# Fitting a helical minibinder to a DUF6457 surface

How do you cover a protein surface where aliphatic and aromatic side chains alternate with glycine, proline and scattered charges? That was the problem posed by a DUF6457 domain-containing protein, the target of a 90-residue helical minibinder. All structures here were computed, and each change in binding reflects how a structure prediction model rated the variant's interface, with nothing measured.

Target sequence: MLEEWIDAVCLELGLERREIDRDLVLDLARDVAHGVARPGAPLTTYLLGLAVGRGTPARDAAARLTEMAEGWRPDGDRTREAGEPGERD

Starting binder: SYEGMTPKEKAAEMLAESIVDTISMLFYMAPIVLANGTNKMRVNAKKLVEAHLKSLQGIKTDSDDVKVLRDLTIDIAKLIISDIEAKLAQ

A model of the two together, with the target as the first chain:
């Protein structure tokens, strides 16, 4: 389902599928949703696309945005909640 | 898994996941097309974002969380459309 969606969008937009790292984008969206807020996920994926379009390698930009999201809530103890063993769902 | 949720809560969570999953890839790819694509590719990107804007505007939900997500996503879609229009005007 989602992979078919990505293929259709790539075709419509004239992008090659190999240019699109699905897991990188969706992992960032997930990290932002948990570390910042769910509505921040679409904004941040858009900002990632802007950075990549200007020439920043996608892995570099996404890693920096993930680090920002994981530290975004400085009040309280935030260092454990990203990637920890406890369940939050 | 939506275990332990009421049918109403499950429906809201599924809708929120669908919005994020569908739109995140589009919102990632559209700026790349804006920066590096032809004007034909930019017109196609605008049309696709406009179609999703219309779909988002039609979402009805009682969930406050989904309303916030929907409304912010609508605002970002409008921003992307405006950015493409500005580029096409150059």
């Amino acid at each position: 389902m989602l992979e078919e969606w990505i293929d259709a969008v790539c075709l419509e937009l004239g992008l090659e599928r190999r240019e699109i790292d699905r897991d990188l984008v969706l992992d960032l969206a997930r990290d932002v949703a948990h570390g910042v807020a769910r509505p921040g996920a679409p904004l941040t994926t858009y900002l990632l696309g802007l950075a990549v379009g200007r020439g920043t390698p996608a892995r570099d930009a996404a890693a920096r945005l993930t680090e920002m999201a994981e530290g975004w809530r400085p009040d309280g103890d935030r260092t454990r909640e990203a990637g920890e063993p406890g369940e939050r769902d | 898994s939506y275990e332990g949720m009421t049918p109403k809560e499950k429906a809201a969570e599924m809708l929120a996941e669908s919005i994020v999953d569908t739109i995140s890839m589009l919102f990632y790819m559209a700026p790349i097309v804006l920066a590096n694509g032809t004007n034909k590719m930019r017109v196609n990107a605008k049309k696709l974002v406009e179609a999703h804007l219309k779909s988002l505007q039609g979402i009805k939900t009682d969930s406050d969380d989904v309303k916030v997500l929907r409304d912010l996503t609508i605002d970002i879609a409008k921003l992307i459309i405006s950015d493409i229009e500005a580029k096409l005007a150059q």

The binder's first helix supplied most of the contacts, with its second and third helices on the flanks. Each round applied an edit to the current lead, initially the starting binder, and was compared with it.

## The central helix and its flanks

Round 1 tried Y28R on the first helix, where the tyrosine lay against target V25, L48, G49 and V52. Predicted affinity fell sharply, and the variant could not be placed reliably on the target. Burying a charge in that nonpolar patch was probably too costly.

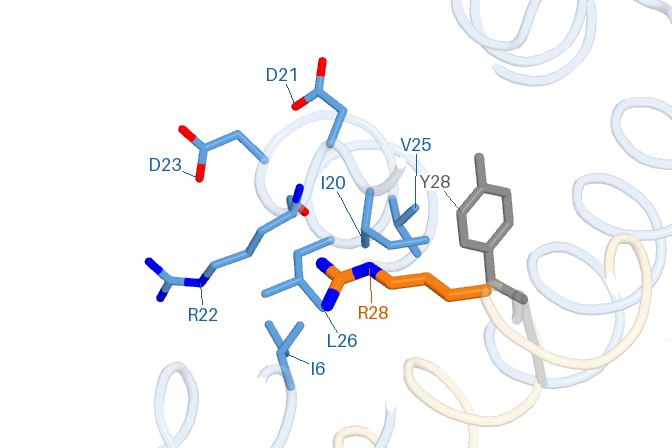
Y28R laid onto the earlier design's pose, with the old side chain gray, the new one orange and target residues, including I20, R22 and V25, blue. These views use one predicted model apiece and draw its polar contacts as dashes; a bond that most other predictions lack is treated as absent in the text.

Round 2 made N44Y on the second helix, replacing an asparagine that grazed target E12 and L13. The variant ranked worse. The tyrosine reached target W5, while binder V20, S24 and M29 lost contacts with target R38, T45 and L15, respectively. Although other contacts formed, the bulky ring may have unsettled the first helix.

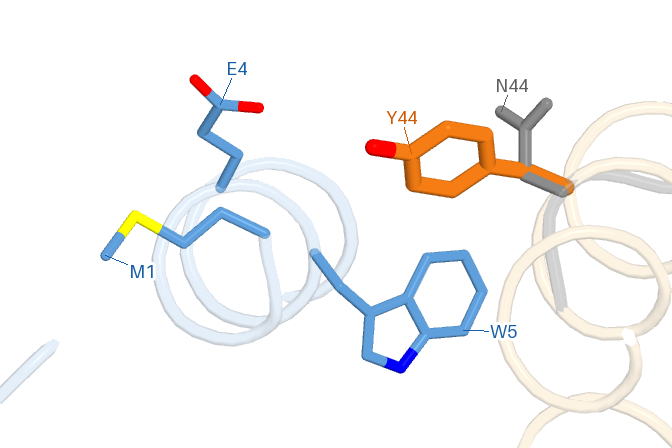
N44Y near target M1, E4 and W5, with the old binder laid onto the new pose.

In round 3, V68I enlarged a third-helix residue resting on target P39. Predicted affinity held steady. Isoleucine met the same proline, so its extra carbon apparently added little.

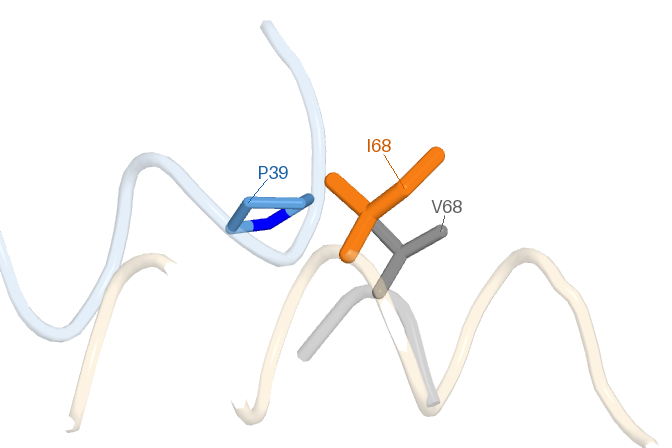
V68I beside target P39.

Round 4 made that same neighbor of target P39 polar, with V68N. The ranking hardly moved. Asparagine only brushed the proline, suggesting that little depended on this contact.

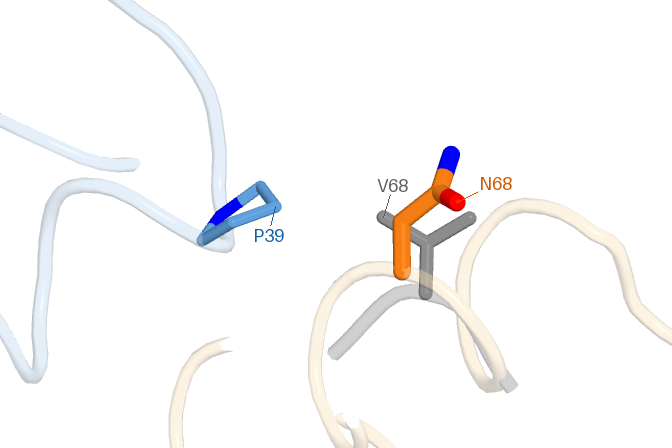
V68N beside target P39.

Round 5 introduced F27D on the first helix, whose phenyl ring sat against target P42 and Y46. The calculation strongly disfavored it and gave no dependable binding arrangement. Aromatic rings pair well with proline and tyrosine, whereas aspartate likely offered too little surface and a charge that prefers water.

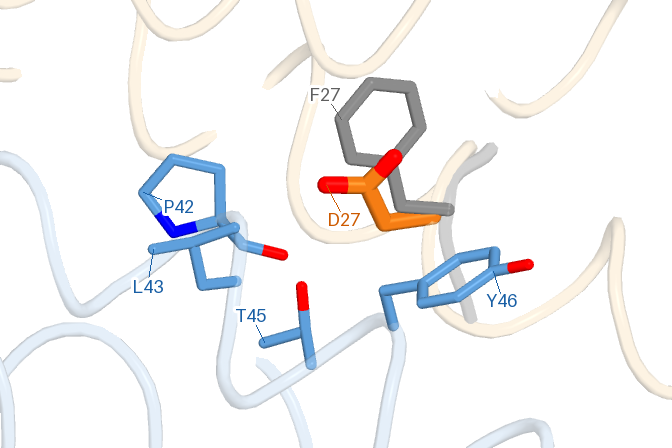
F27D with target P42, L43, T45 and Y46.

Round 6 tested D21W at a first-helix position that only skimmed target L2. The variant ranked about level with the current lead. Tryptophan reached target L26, A29 and R30, and the contacts do not explain why this added coverage brought no gain.

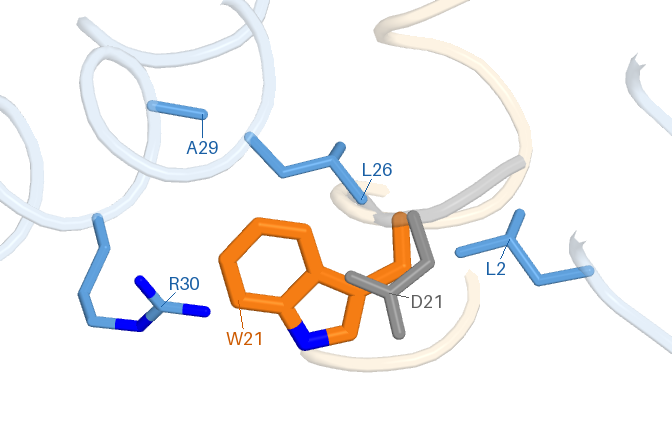
D21W with target L2, L26, A29 and R30.

In round 7, M25I altered a first-helix residue nestled among target I6, R22, V25 and L26. Predicted binding was essentially unchanged. Isoleucine kept those partners, suggesting that a branched nonpolar side chain could stand in for a flexible one.

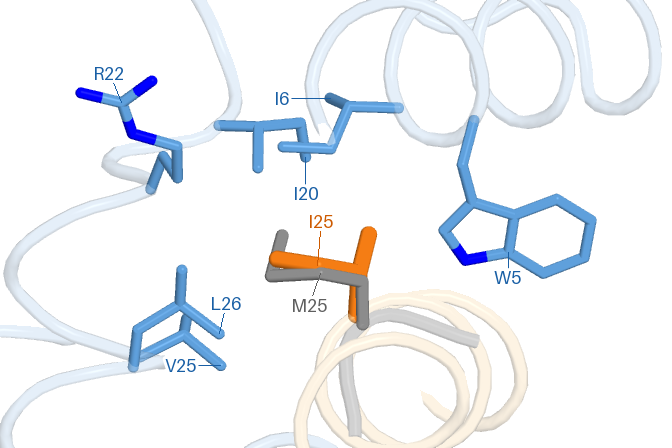
M25I among target I6, R22, V25 and L26.

## The third helix at the target's prolines

Round 8 brought L69F, where the leucine touched target R38, P39 and P42. The calculation had no clear preference. Of those partners, phenylalanine kept only P42, but new contacts elsewhere, including binder D21 with target L26, may have compensated.

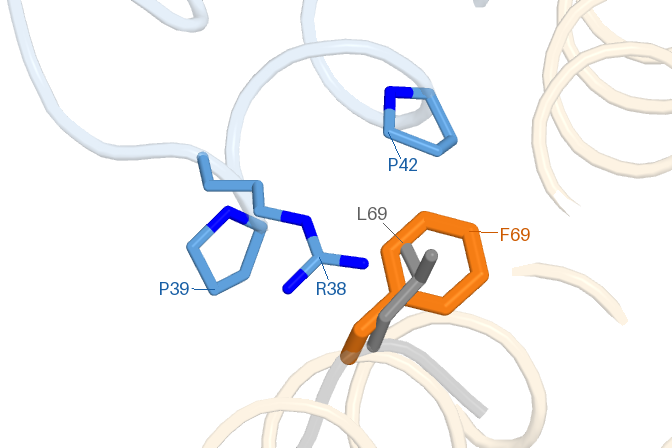
L69F with target R38, P39 and P42.

Round 9 shortened another neighbor of target P39 with L72V. Predicted affinity rose, and this variant became the current lead. Valine still touched the same proline, so the contacts alone do not explain the gain. Perhaps the shorter side chain fitted against the rigid ring with less crowding.

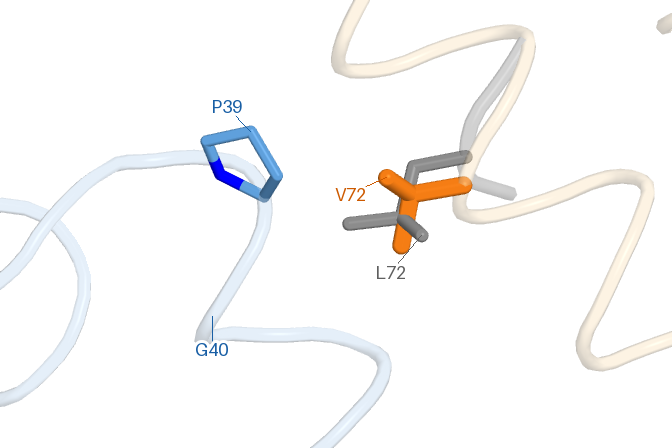
L72V beside target P39 and G40.

## The nonpolar face and its rim

With L72V carried forward, round 10 tried M25Q at the methionine contacting target I6, R22, V25 and L26. The edit was predicted to impair binding. Glutamine retained only target I6, and a backbone hydrogen bond between binder S24 and target T45 disappeared. Since isoleucine had been tolerated and glutamine is close to methionine in size, polarity was the likely problem.

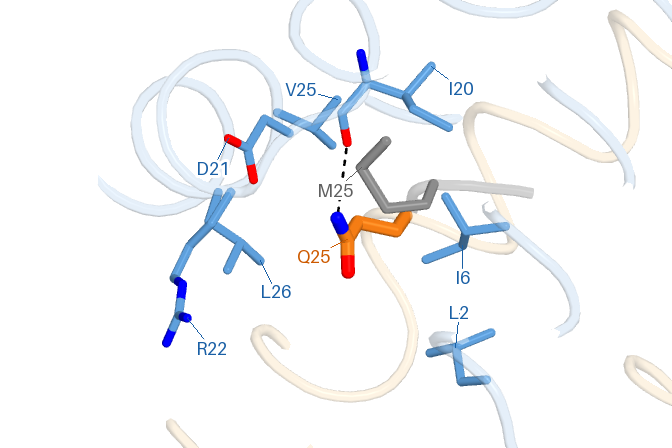
M25Q among target I6, R22, V25 and L26.

Round 11 made T22L on the first helix, where threonine leaned on target W5. The ranking stayed about the same. Leucine kept that contact and added a backbone hydrogen bond to the tryptophan, but the bond between binder S24 and target T45 was lost, possibly an even trade.

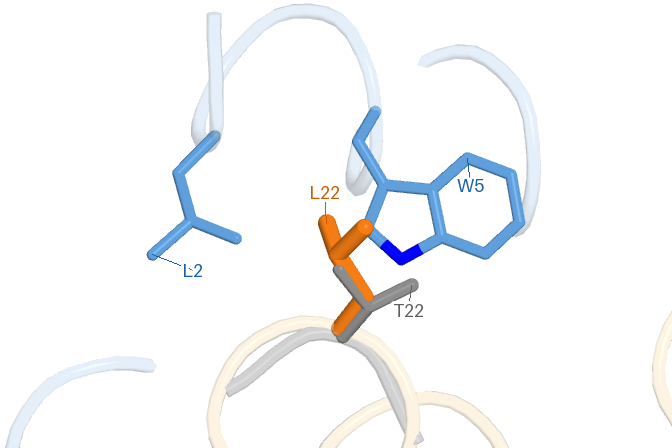
T22L near target L2 and W5.

In round 12, I32Y replaced a first-helix isoleucine lying over target G49 and V52. This variant ranked far worse. Tyrosine touched target L15 and V52 and hydrogen-bonded to target E19, but left the glycine. Glycine creates a shallow hollow on a helix, which the long ring probably could not fill as isoleucine had.

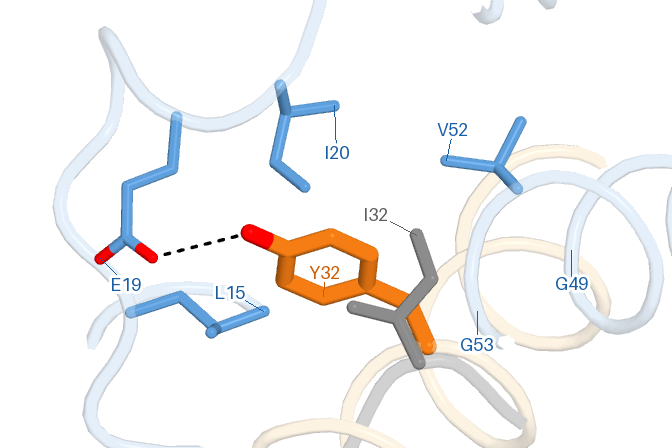
I32Y with target L15, E19, G49 and V52.

Round 13 tested I76L on the third helix, against target P42, L43 and Y46. Predicted affinity barely shifted. Leucine kept the same partners and the first helix gained some contacts, so either isomer seemed to suit this patch.

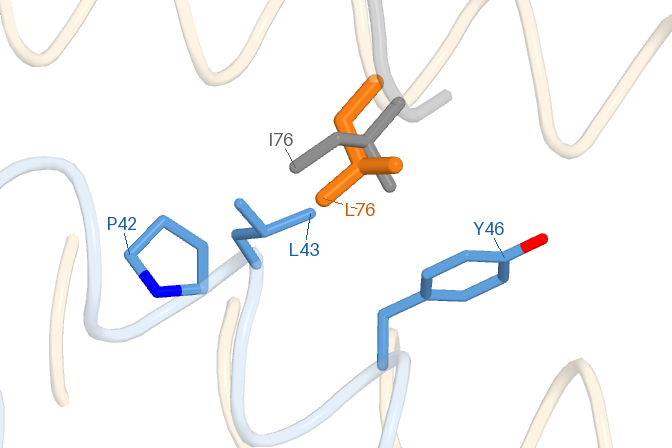
I76L with target P42, L43 and Y46.

Round 14 applied Y28R to the current lead, now carrying L72V, in which the tyrosine still met target V25, L48, G49 and V52. Predicted affinity again dropped steeply, and no trustworthy pose emerged. The mismatch between a charge and this greasy patch appeared to persist.

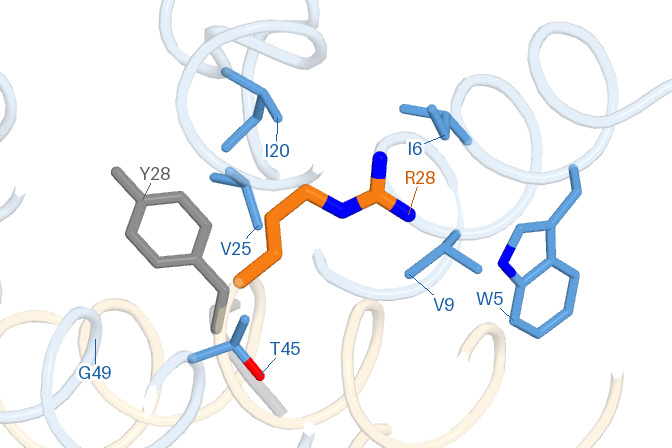
Y28R laid onto the earlier design's pose, near target I20, V25, T45 and G49.

In round 15, H52L changed a second-helix histidine that touched target W5. The calculation was largely indifferent. Leucine made no lasting contact with the target, which suggests that the histidine had contributed little.

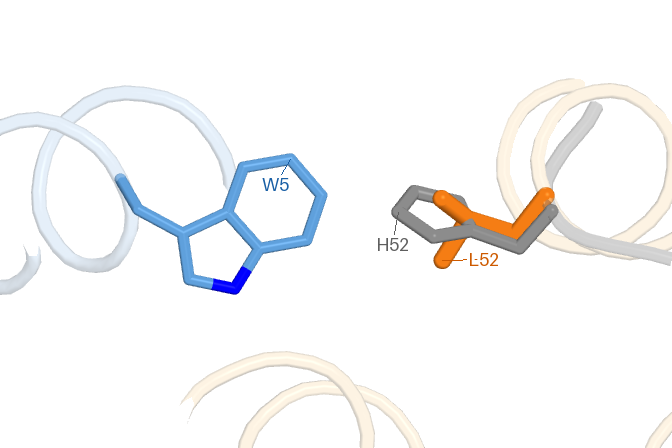
H52L near target W5.

## Around the target's glycines

Round 16 placed N36V in the loop after the first helix, where asparagine lightly met target G53. Predicted affinity fell. Valine contacted target L13 instead, and despite some gains elsewhere, binder T22 lost its contact with target W5 and binder S24 its hold on target T45. The new nonpolar contact may have shifted the first helix unfavorably.

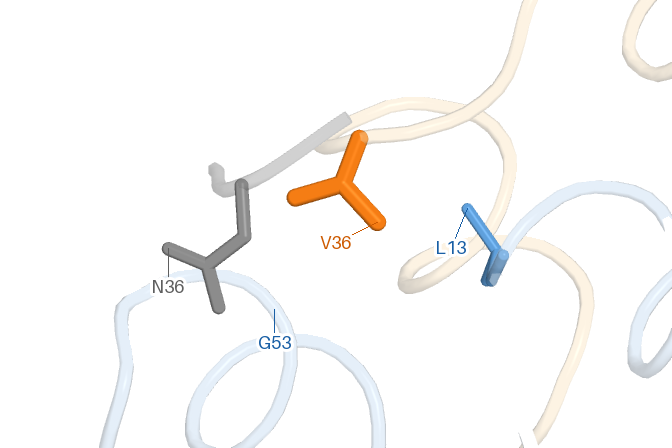
N36V with target L13 and G53.

Round 17 tried I32S, shrinking the side chain that covered target G49 and V52. It was predicted to impair binding severely. Serine made only glancing contact with target G49 and G53, and a new hydrogen bond from binder N36 to the backbone of target G53 did not compensate. Together with I32Y, this pointed to a need for medium-sized nonpolar bulk.

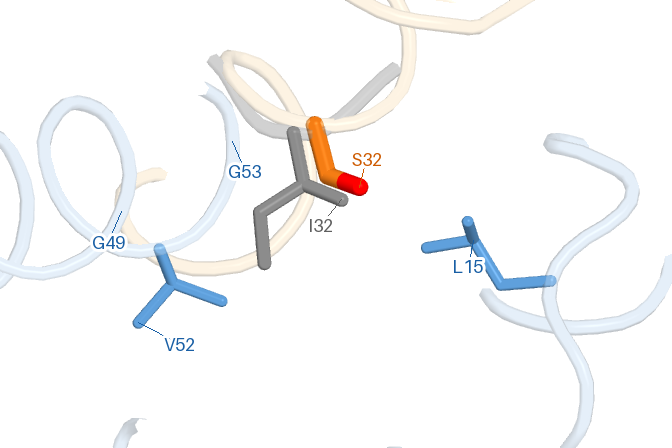
I32S with target L15, G49, V52 and G53.

Round 18 made P31G, removing a first-helix proline that pressed against target Y46, G49 and L50. The calculation favored the edit, and it was kept. Glycine scarcely reached those residues, but binder I23, L26 and Y28 gained contacts with target P42, W5 and T45, respectively, while the flanking helices lost a few. Proline interrupts helical hydrogen bonding and its ring takes up room, so removing it may have let the helix settle more closely.

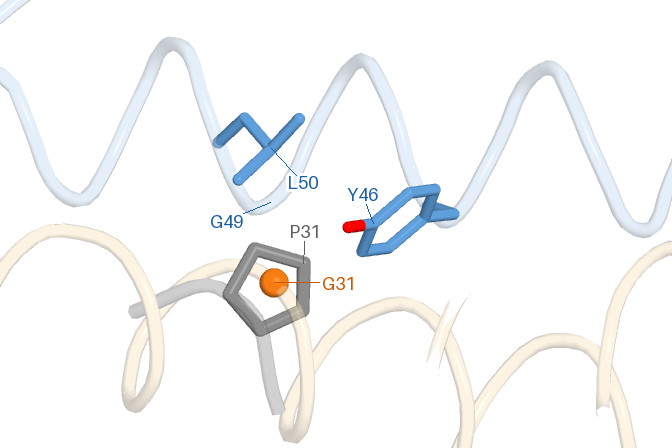
P31G with target Y46, G49 and L50.

## The interface as a whole

The best design carried P31G/L72V. It ranked far better than the start, and its interface was predicted with confidence.

Final binder: SYEGMTPKEKAAEMLAESIVDTISMLFYMAGIVLANGTNKMRVNAKKLVEAHLKSLQGIKTDSDDVKVLRDVTIDIAKLIISDIEAKLAQ

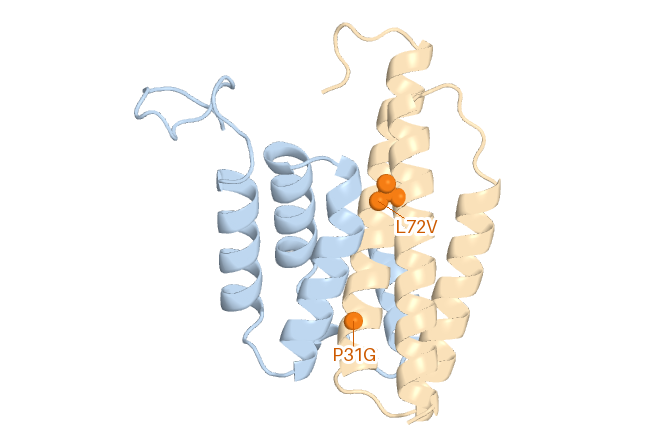
The final complex, with the target pale blue, the binder pale orange and the P31G/L72V positions as orange spheres.

For this target, the predictions favored a nonpolar face on the binder's first helix. That meant an aromatic F27 against target P42 and Y46, Y28 in the patch around target V25 and L48, I32 over target G49 and V52, and methionine or isoleucine at binder position 25. Smaller residues were preferred at binder positions 31 and 72, with glycine over proline and valine over leucine. Binder positions 21, 22, 52, 68, 69 and 76 accepted the edits tried without clear benefit.

The predictions argued against charge at binder positions 27 and 28, a polar side chain at 25, a much larger or smaller one at 32, and trading the asparagines at 36 and 44 for greasier residues. Extra contacts alone did not reliably raise predicted affinity, which seemed to depend more on how well the central nonpolar side chains fitted.